# Designing a nanobody against a DUF2384 domain-containing protein

The target, a DUF2384 domain-containing protein from Oxalobacteraceae: MTSATASKIPLPELESAIETLAIQVFKMVQESGNPAGFDASSWVRHWIHLPLPALGGKTPASYLSSSEGRRFISNVLAMTQSGAYA

The starting nanobody, numbered sequentially along its chain: QVQLQESGGGLVQAGGSLRLSCAASGQTFSLIAMGWFRQAPGKEREFVALINWLIGKTYYADSVQGRFTISRDNAETTVYLQMNSLKPEDTAVYYCAADYLFLGLRASNFDYWGQGTQVTVSS

Predicted complex (target, then binder):
């Protein structure tokens, strides 16, 4: 038994979620007027694997398997664009 | 996940200038918020300046607007606070803060902190 046989990852669904988030993040950076050199897809791929204290130590990636989880993570990112309500 | 190290504090006369640095290490690529808070003796830690890496916006406390400038290096691993026209009221320990989210400008909104650097402004 090889590791390839034991490992089943729903890569198309994960890739679709990453692409959707990347489109959202790119739009946020584009609207701020500073998109030069920014790779939204690469940024999202790194960010979703970070354990976040605000998420109880879970990663954003752990939410992406459901539509509710994807919506939640999208909202978290949207709040970051508007989060300066000091 | 990220470690922060401040430097550049010291003693300066009123009207003078100082430049603080905050070097970030670890998982820095995904940081969204990085900035500065300060705490004078007997007071709560208060917001000074912040940059949002993702959208490039800067934010300043009213008390420092026009005197302090936050900036970052080309590699985006170090944040600077240029402090001009310093006043005795600016005397405090200055802390670098960072987070992978940006949900507000209160100290409670930040999960990662440096050890602090003392700035003392004499009259």
């Amino acid at each position: 038994m090889t590791s390839a046989t034991a490992s089943k990852i729903p890569l198309p669904e994960l890739e679709s979620a990453i692409e959707t988030l990347a489109i959202q993040v790119f739009k946020m950076v584009q609207e701020s007027g500073n998109p030069a050199g920014f790779d939204a897809s690469s940024w999202v791929r790194h960010w979703i694997h970070l354990p976040l204290p605000a998420l109880g130590g879970k990663t954003p990636a752990s939410y992406l398997s459901s539509s509710e989880g994807r919506r939640f993570i999208s909202n978290v990112l949207a709040m970051t664009q508007s989060g300066a309500y000091a | 996940q990220v470690q922060l190290q401040e430097s550049g504090g010291g003693l300066v006369q009123a009207g003078g200038s100082l430049r603080l640095s905050c070097a970030a290490s670890g998982q820095t690529f995904s940081l969204i918020a990085m900035g500065w808070f300060r705490q004078a003796p007997g007071k709560e830690r208060e917001f000074v300046a912040l940059i949002n890496w993702l959208i490039g916006k800067t934010y300043y406390a009213d008390s420092v607007q026009g005197r302090f400038t936050i900036s970052r290096d080309n590699a985006e691993t170090t944040v600077y606070l240029q402090m001009n026209s310093l006043k005795p009221e600016d005397t405090a320990v200055y802390y670098c803060a960072a987070d992978y989210l940006f949900l507000g400008l209160r100290a409670s909104n930040f999960d990662y902190w440096g050890q602090g650097t003392q700035v003392t402004v004499s009259s």

All structures and binding outcomes here are computed predictions, not experimental measurements.

1. The first round combines Q27D and T58I. Q27, in the binder's CDR1, rests on target L50, while T58 in CDR2 has no steady contact. The variant is predicted to bind more tightly than the starting nanobody and becomes the working design. D27 hydrogen-bonds to target H46, a reasonable partner for a carboxylate, and I58 still contacts nothing steadily. Binder S30 loses a hydrogen bond to target W47 but gains contact with W43, and binder L105 reaches target Y85. This round cannot separate the two swaps.

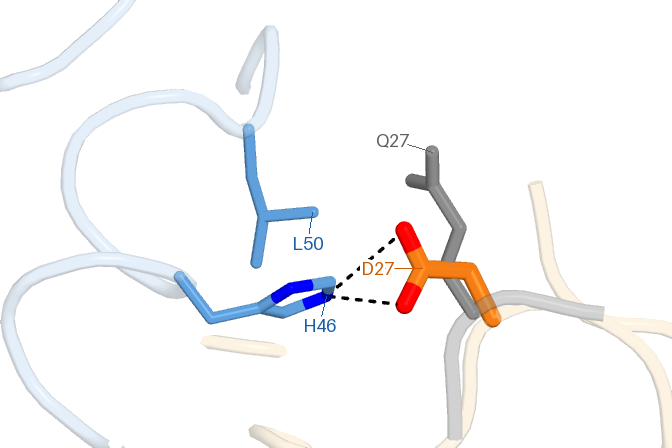
Q27D beside target H46 and L50, with the old side chain in gray, the new one in orange and target residues in blue. Each close-up shows one of several predicted models, with close polar atoms joined by dashes; the text counts only contacts that most of the models share.

2. F29Y changes a CDR1 ring that lies against S42, W43 and H46 on a target helix. Predicted affinity stays about where it was, so F29 remains. Tyrosine holds on to W43 and H46, suggesting that the shared ring does the work and the hydroxyl adds little.

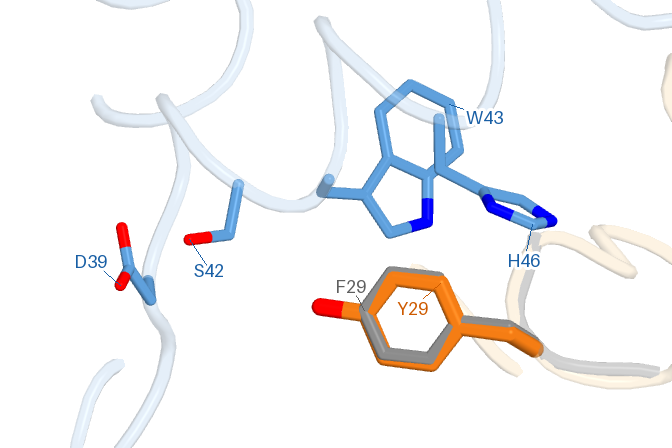
F29Y with target D39, S42, W43 and H46.

3. F29N removes that ring, while Y112P replaces a CDR3 residue that grazes target P51 and P53. The pair leaves a far weaker predicted binder and is dropped. No reliable bound arrangement emerges. Asparagine may cover the target's aromatic residues poorly, or proline may distort CDR3.

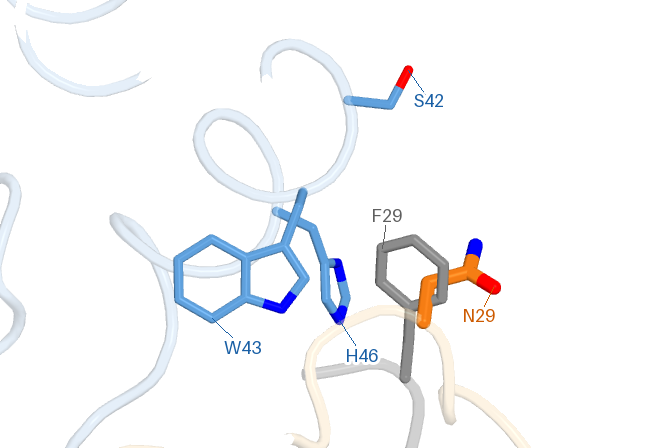
F29N with target S42, W43 and H46.

4. I55G removes a CDR2 side chain that sits against target M28 and S32. The modelled interface is much worse, and I55 stays. Glycine only brushes the target, and neighboring binder L54 trades its contacts with target V29 and F38 for M28. Isoleucine probably both supplies nonpolar surface and steadies the loop that positions L54.

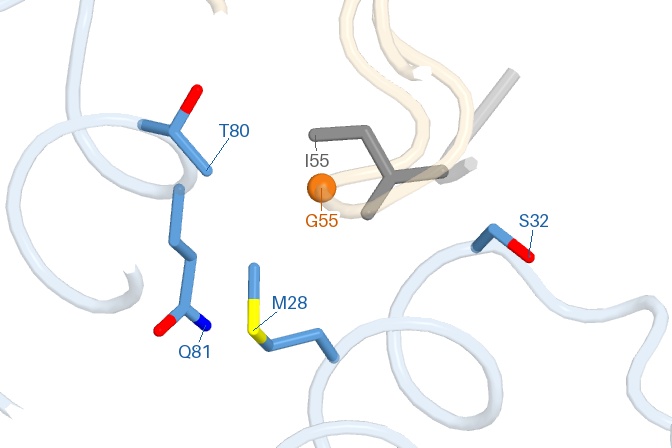
I55G with target M28, S32, T80 and Q81.

5. D27Q restores the original residue in place of the aspartate that hydrogen-bonds to target H46. The variant is expected to bind about as well as the working design, which keeps D27. Glutamine returns to target L50, and binder Q1 gains a hydrogen bond to the backbone of target P51. The bond to H46 therefore seems dispensable. T58I may have contributed in round 1, though no direct contact explains how.

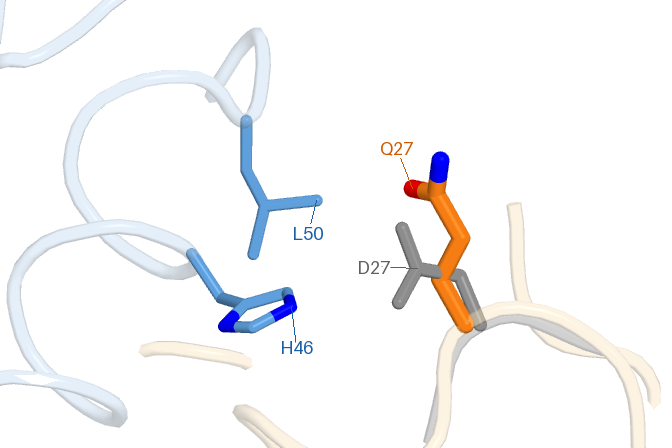
D27Q with target H46 and L50.

6. This round pairs I32Y with L54M. I32 in CDR1 touches target W43, and L54 nestles among target V25, V29, F38 and W43. Affinity is predicted to fall sharply, and neither swap is kept. The complex cannot be modelled with confidence. A bulky tyrosine could crowd W43, or flexible methionine could fit the hydrophobic cluster less well than branched leucine.

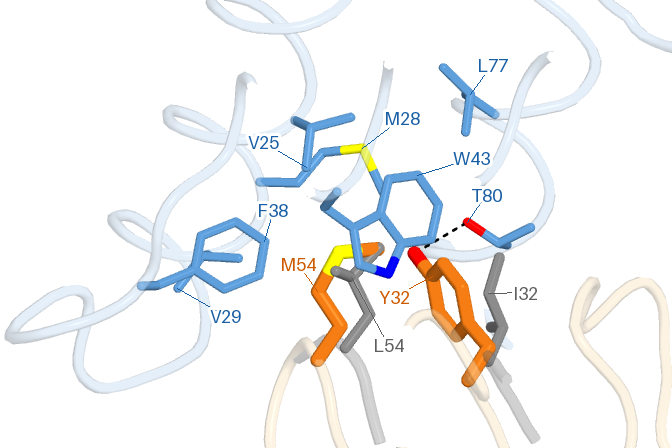
I32Y and L54M with target residues including V25, V29, F38 and W43.

7. Y59F accompanies F102N. Y59 in CDR2 skims target T80, G83 and Y85, while F102 in CDR3 lies against T80 and G83. The result is a much weaker predicted binder, so both are discarded. F59 and N102 each touch target Y85, and N102 forms hydrogen bonds to T80 and Y85, but binder L54 loses target V25. Added hydrogen bonds need not help: they may fail to repay the loss of a buried ring, although neither swap is tested alone.

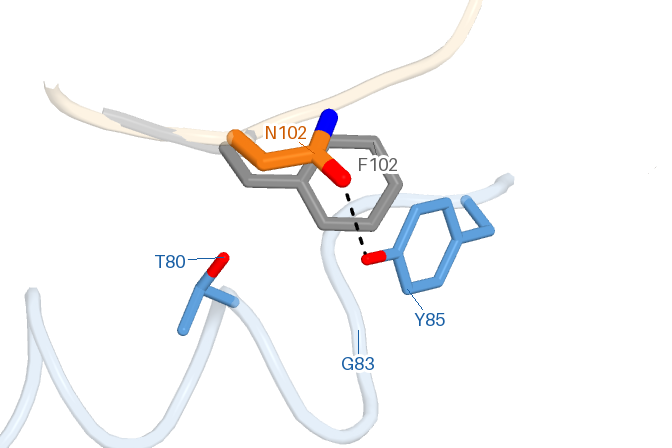
F102N with target T80, G83 and Y85.

8. L103W enlarges a CDR3 residue resting on target M79. The computed interface is about as good as before, and leucine is retained. Tryptophan keeps M79 and reaches target A54 and V76, while binder Y59 gains target A84 and binder L105 loses target Y85. There seems to be room here, but little reward for filling it.

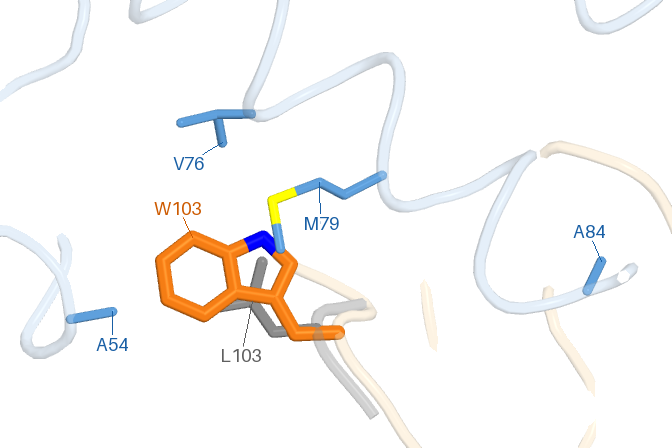
L103W with target A54, V76, M79 and A84.

9. Y100R alters a CDR3 residue that leans on target L50 and L52 and hydrogen-bonds through its backbone to W47. The variant is predicted to bind far less tightly and is set aside. It has no dependable placement on the target. Arginine has the same backbone groups, so the likely problem is putting a flexible, charged side chain where a ring covered two leucines.

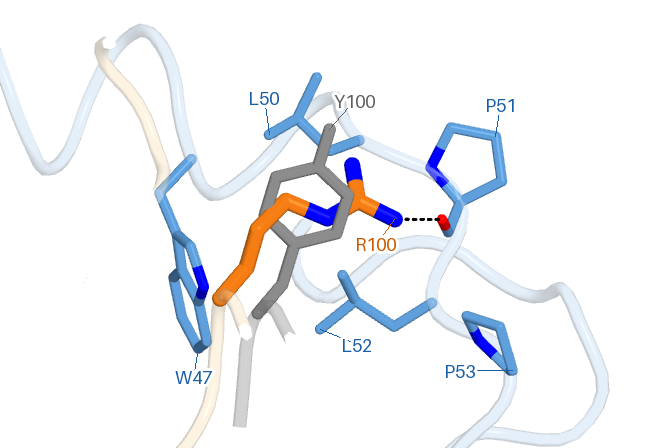
Y100R with target W47, L50, P51, L52 and P53.

10. I32L rearranges the side chain touching target W43 without changing its size. Predicted affinity is lower, so I32 stays. Leucine still touches W43, and the contacts do not explain the loss. Isoleucine branches closer to the backbone, which may suit this spot better.

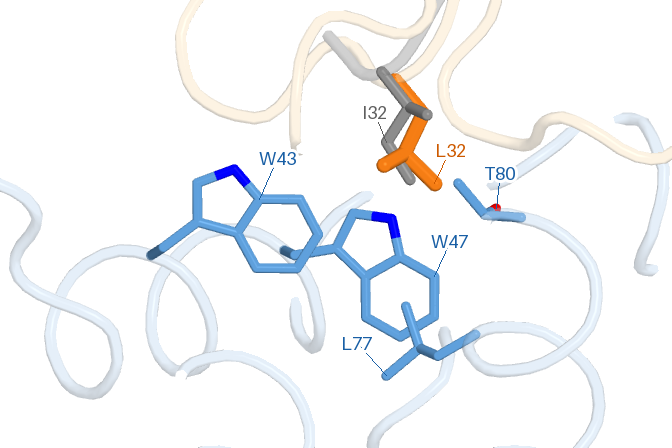
I32L with target W43, W47, L77 and T80.

11. Y100E and F102Y change the CDR3 rings that cover target L50 and L52, and target T80 and G83, respectively. Together they make a far weaker predicted binder and are dropped. No trustworthy complex is obtained. As in round 9, a charge beside the leucines is a plausible cause, though the hydroxyl at 102 may also cost something.

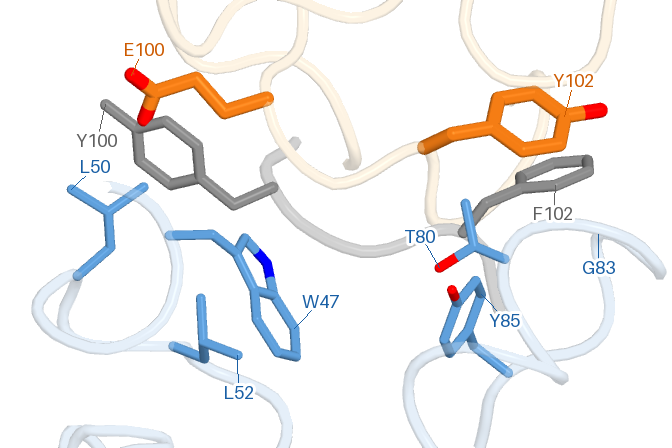
Y100E and F102Y with target residues including L50, L52, T80 and G83.

12. Y59F returns, now with L103Y. Y59 has only glancing contacts around target G83, and L103 sits on target M79. The modelled interface is roughly as good, and the working design is unchanged. F59 grazes target A84, and Y103 keeps M79. Both positions appear tolerant, which makes F102N the likelier source of the loss in round 7.

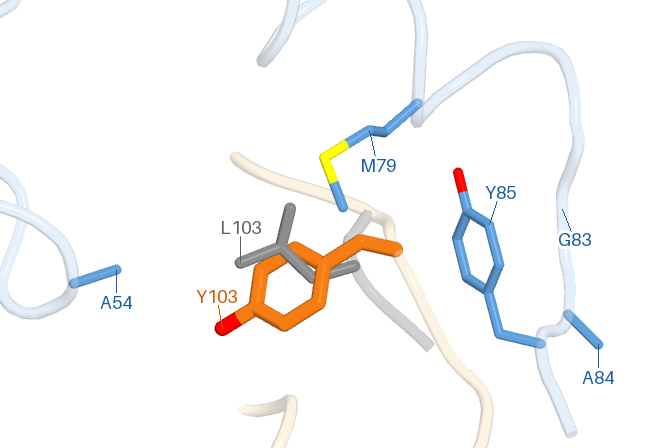
L103Y with target A54, M79, G83, A84 and Y85.

13. L101V shortens a CDR3 residue that contacts target W47 and L52. The variant is expected to bind more tightly and becomes the working design. Valine touches target V76 instead, and binder Y112 settles onto target P53. The smaller side chain may let CDR3 seat more comfortably while keeping this contact nonpolar.

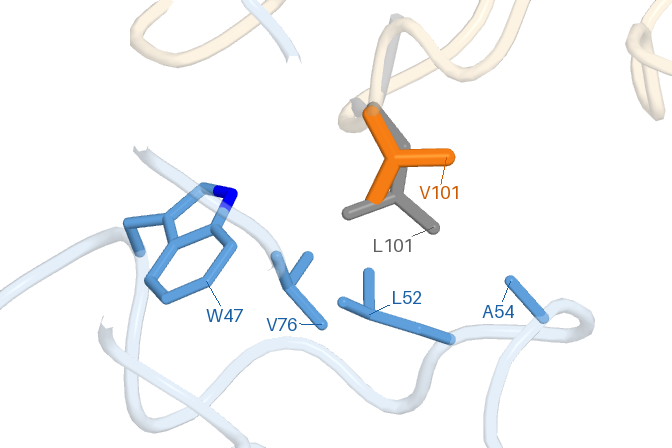
L101V with target W47, L52, A54 and V76.

14. F29L comes with D111E. F29 spans target S42, W43 and H46, and D111 in CDR3 rests on target P53. Computed affinity drops steeply, and neither swap survives. L29 retains only H46, and E111 stays on P53 while binder Y112 loses it. Rounds 2 and 3 also fit a preference for a ring at 29, but the longer acid could share the blame.

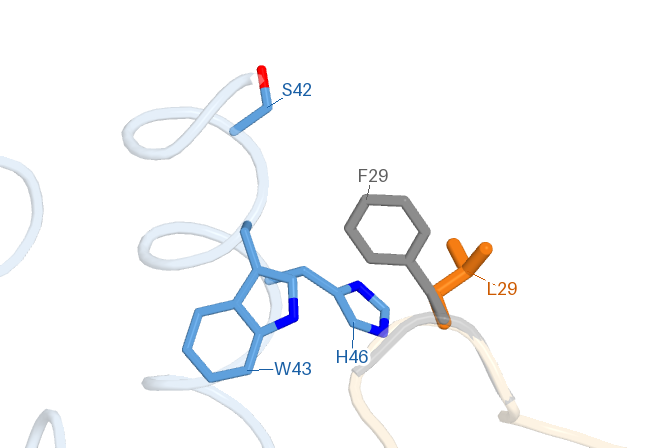
F29L with target S42, W43 and H46.

15. I32T is paired with Y100M. I32 now touches target W43 and T80, and Y100 still covers target L50 and L52. The pair yields a much weaker predicted binder and is discarded. Its position on the target is uncertain. Threonine keeps isoleucine's branching but is smaller and polar, while methionine is nonpolar but has no flat ring. Either change could loosen the fit.

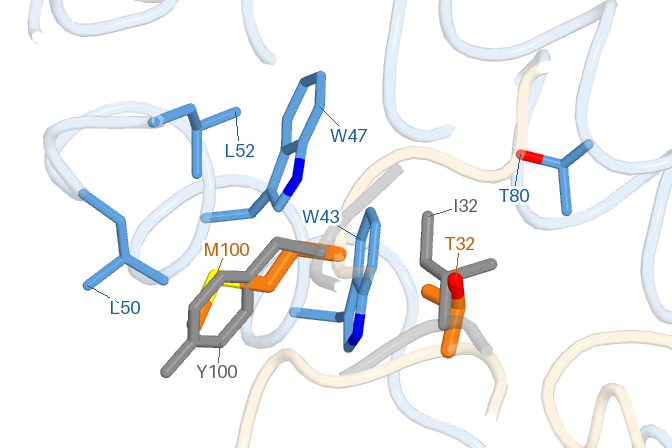
I32T and Y100M with target W43, W47, L50, L52 and T80.

16. I32R and F102Y alter two binder residues that meet target T80, with I32 also touching W43. The interface is predicted to be far worse, so both original residues stay. Again there is no credible bound arrangement. Arginine is probably too long and charged for a spot sensitive even to leucine, and the effect of F102Y remains unresolved.

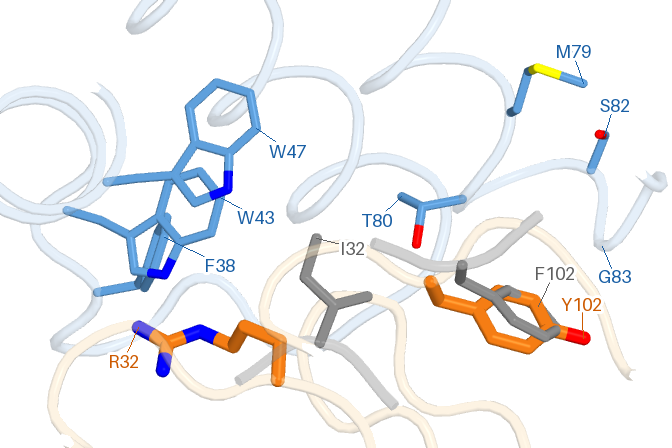
I32R and F102Y with target residues including W43, W47, T80 and G83.

17. W53L replaces a CDR2 residue with no steady contact, and D111A trims the acid resting on target P53. The variant is predicted to bind more tightly, and both swaps are carried forward. L53 likewise has no steady contact, A111 keeps target P53, and binder I55 loses target S32. Alanine may suit the nonpolar proline better than a carboxylate does, or leucine may help CDR2 indirectly. Neither swap is isolated.

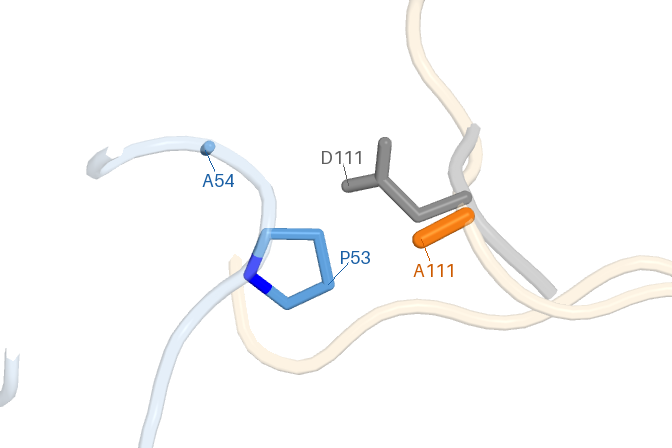
D111A with target P53 and A54.

The best design overall carries Q27D, W53L, T58I, L101V and D111A. It has a confidently modelled interface and is predicted to bind far better than the starting nanobody.

Its sequence: QVQLQESGGGLVQAGGSLRLSCAASGDTFSLIAMGWFRQAPGKEREFVALINLLIGKIYYADSVQGRFTISRDNAETTVYLQMNSLKPEDTAVYYCAADYVFLGLRASNFAYWGQGTQVTVSS

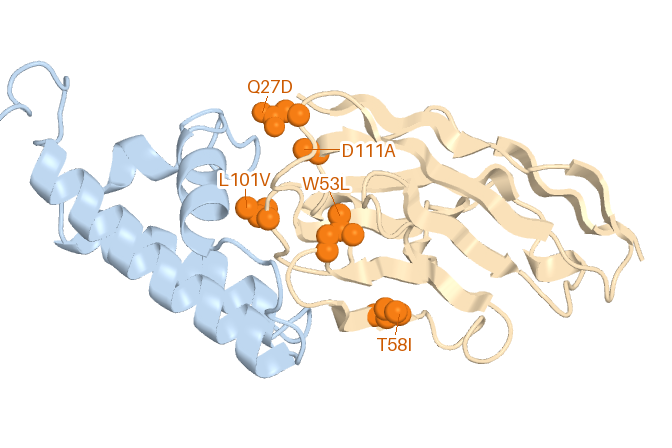
The final complex, with the target in pale blue, the binder in pale orange and side chains that differ from the start as orange spheres.

The predictions favor a binder that covers this target's largely hydrophobic surface with closely fitting side chains. The clearest preferences, each supported by a single swap, are Y100 against target L50 and L52, I32 against target W43 and T80, I55 beside target M28, and a compact V101 against target V76. Evidence from paired swaps also favors an aromatic ring at binder position 29 against target W43 and H46, L54 in the cluster around target V25, V29 and F38, and F102 over target T80 and G83. A small, uncharged residue at binder position 111 may suit target P53.

Binder positions 27, 59 and 103 look more forgiving, with no predicted gain from larger rings at 103. The models argue against charge at 100, reshaping I32 and stripping 55 to glycine, and more tentatively against giving up the rings at 29 and 102, even in exchange for new hydrogen bonds.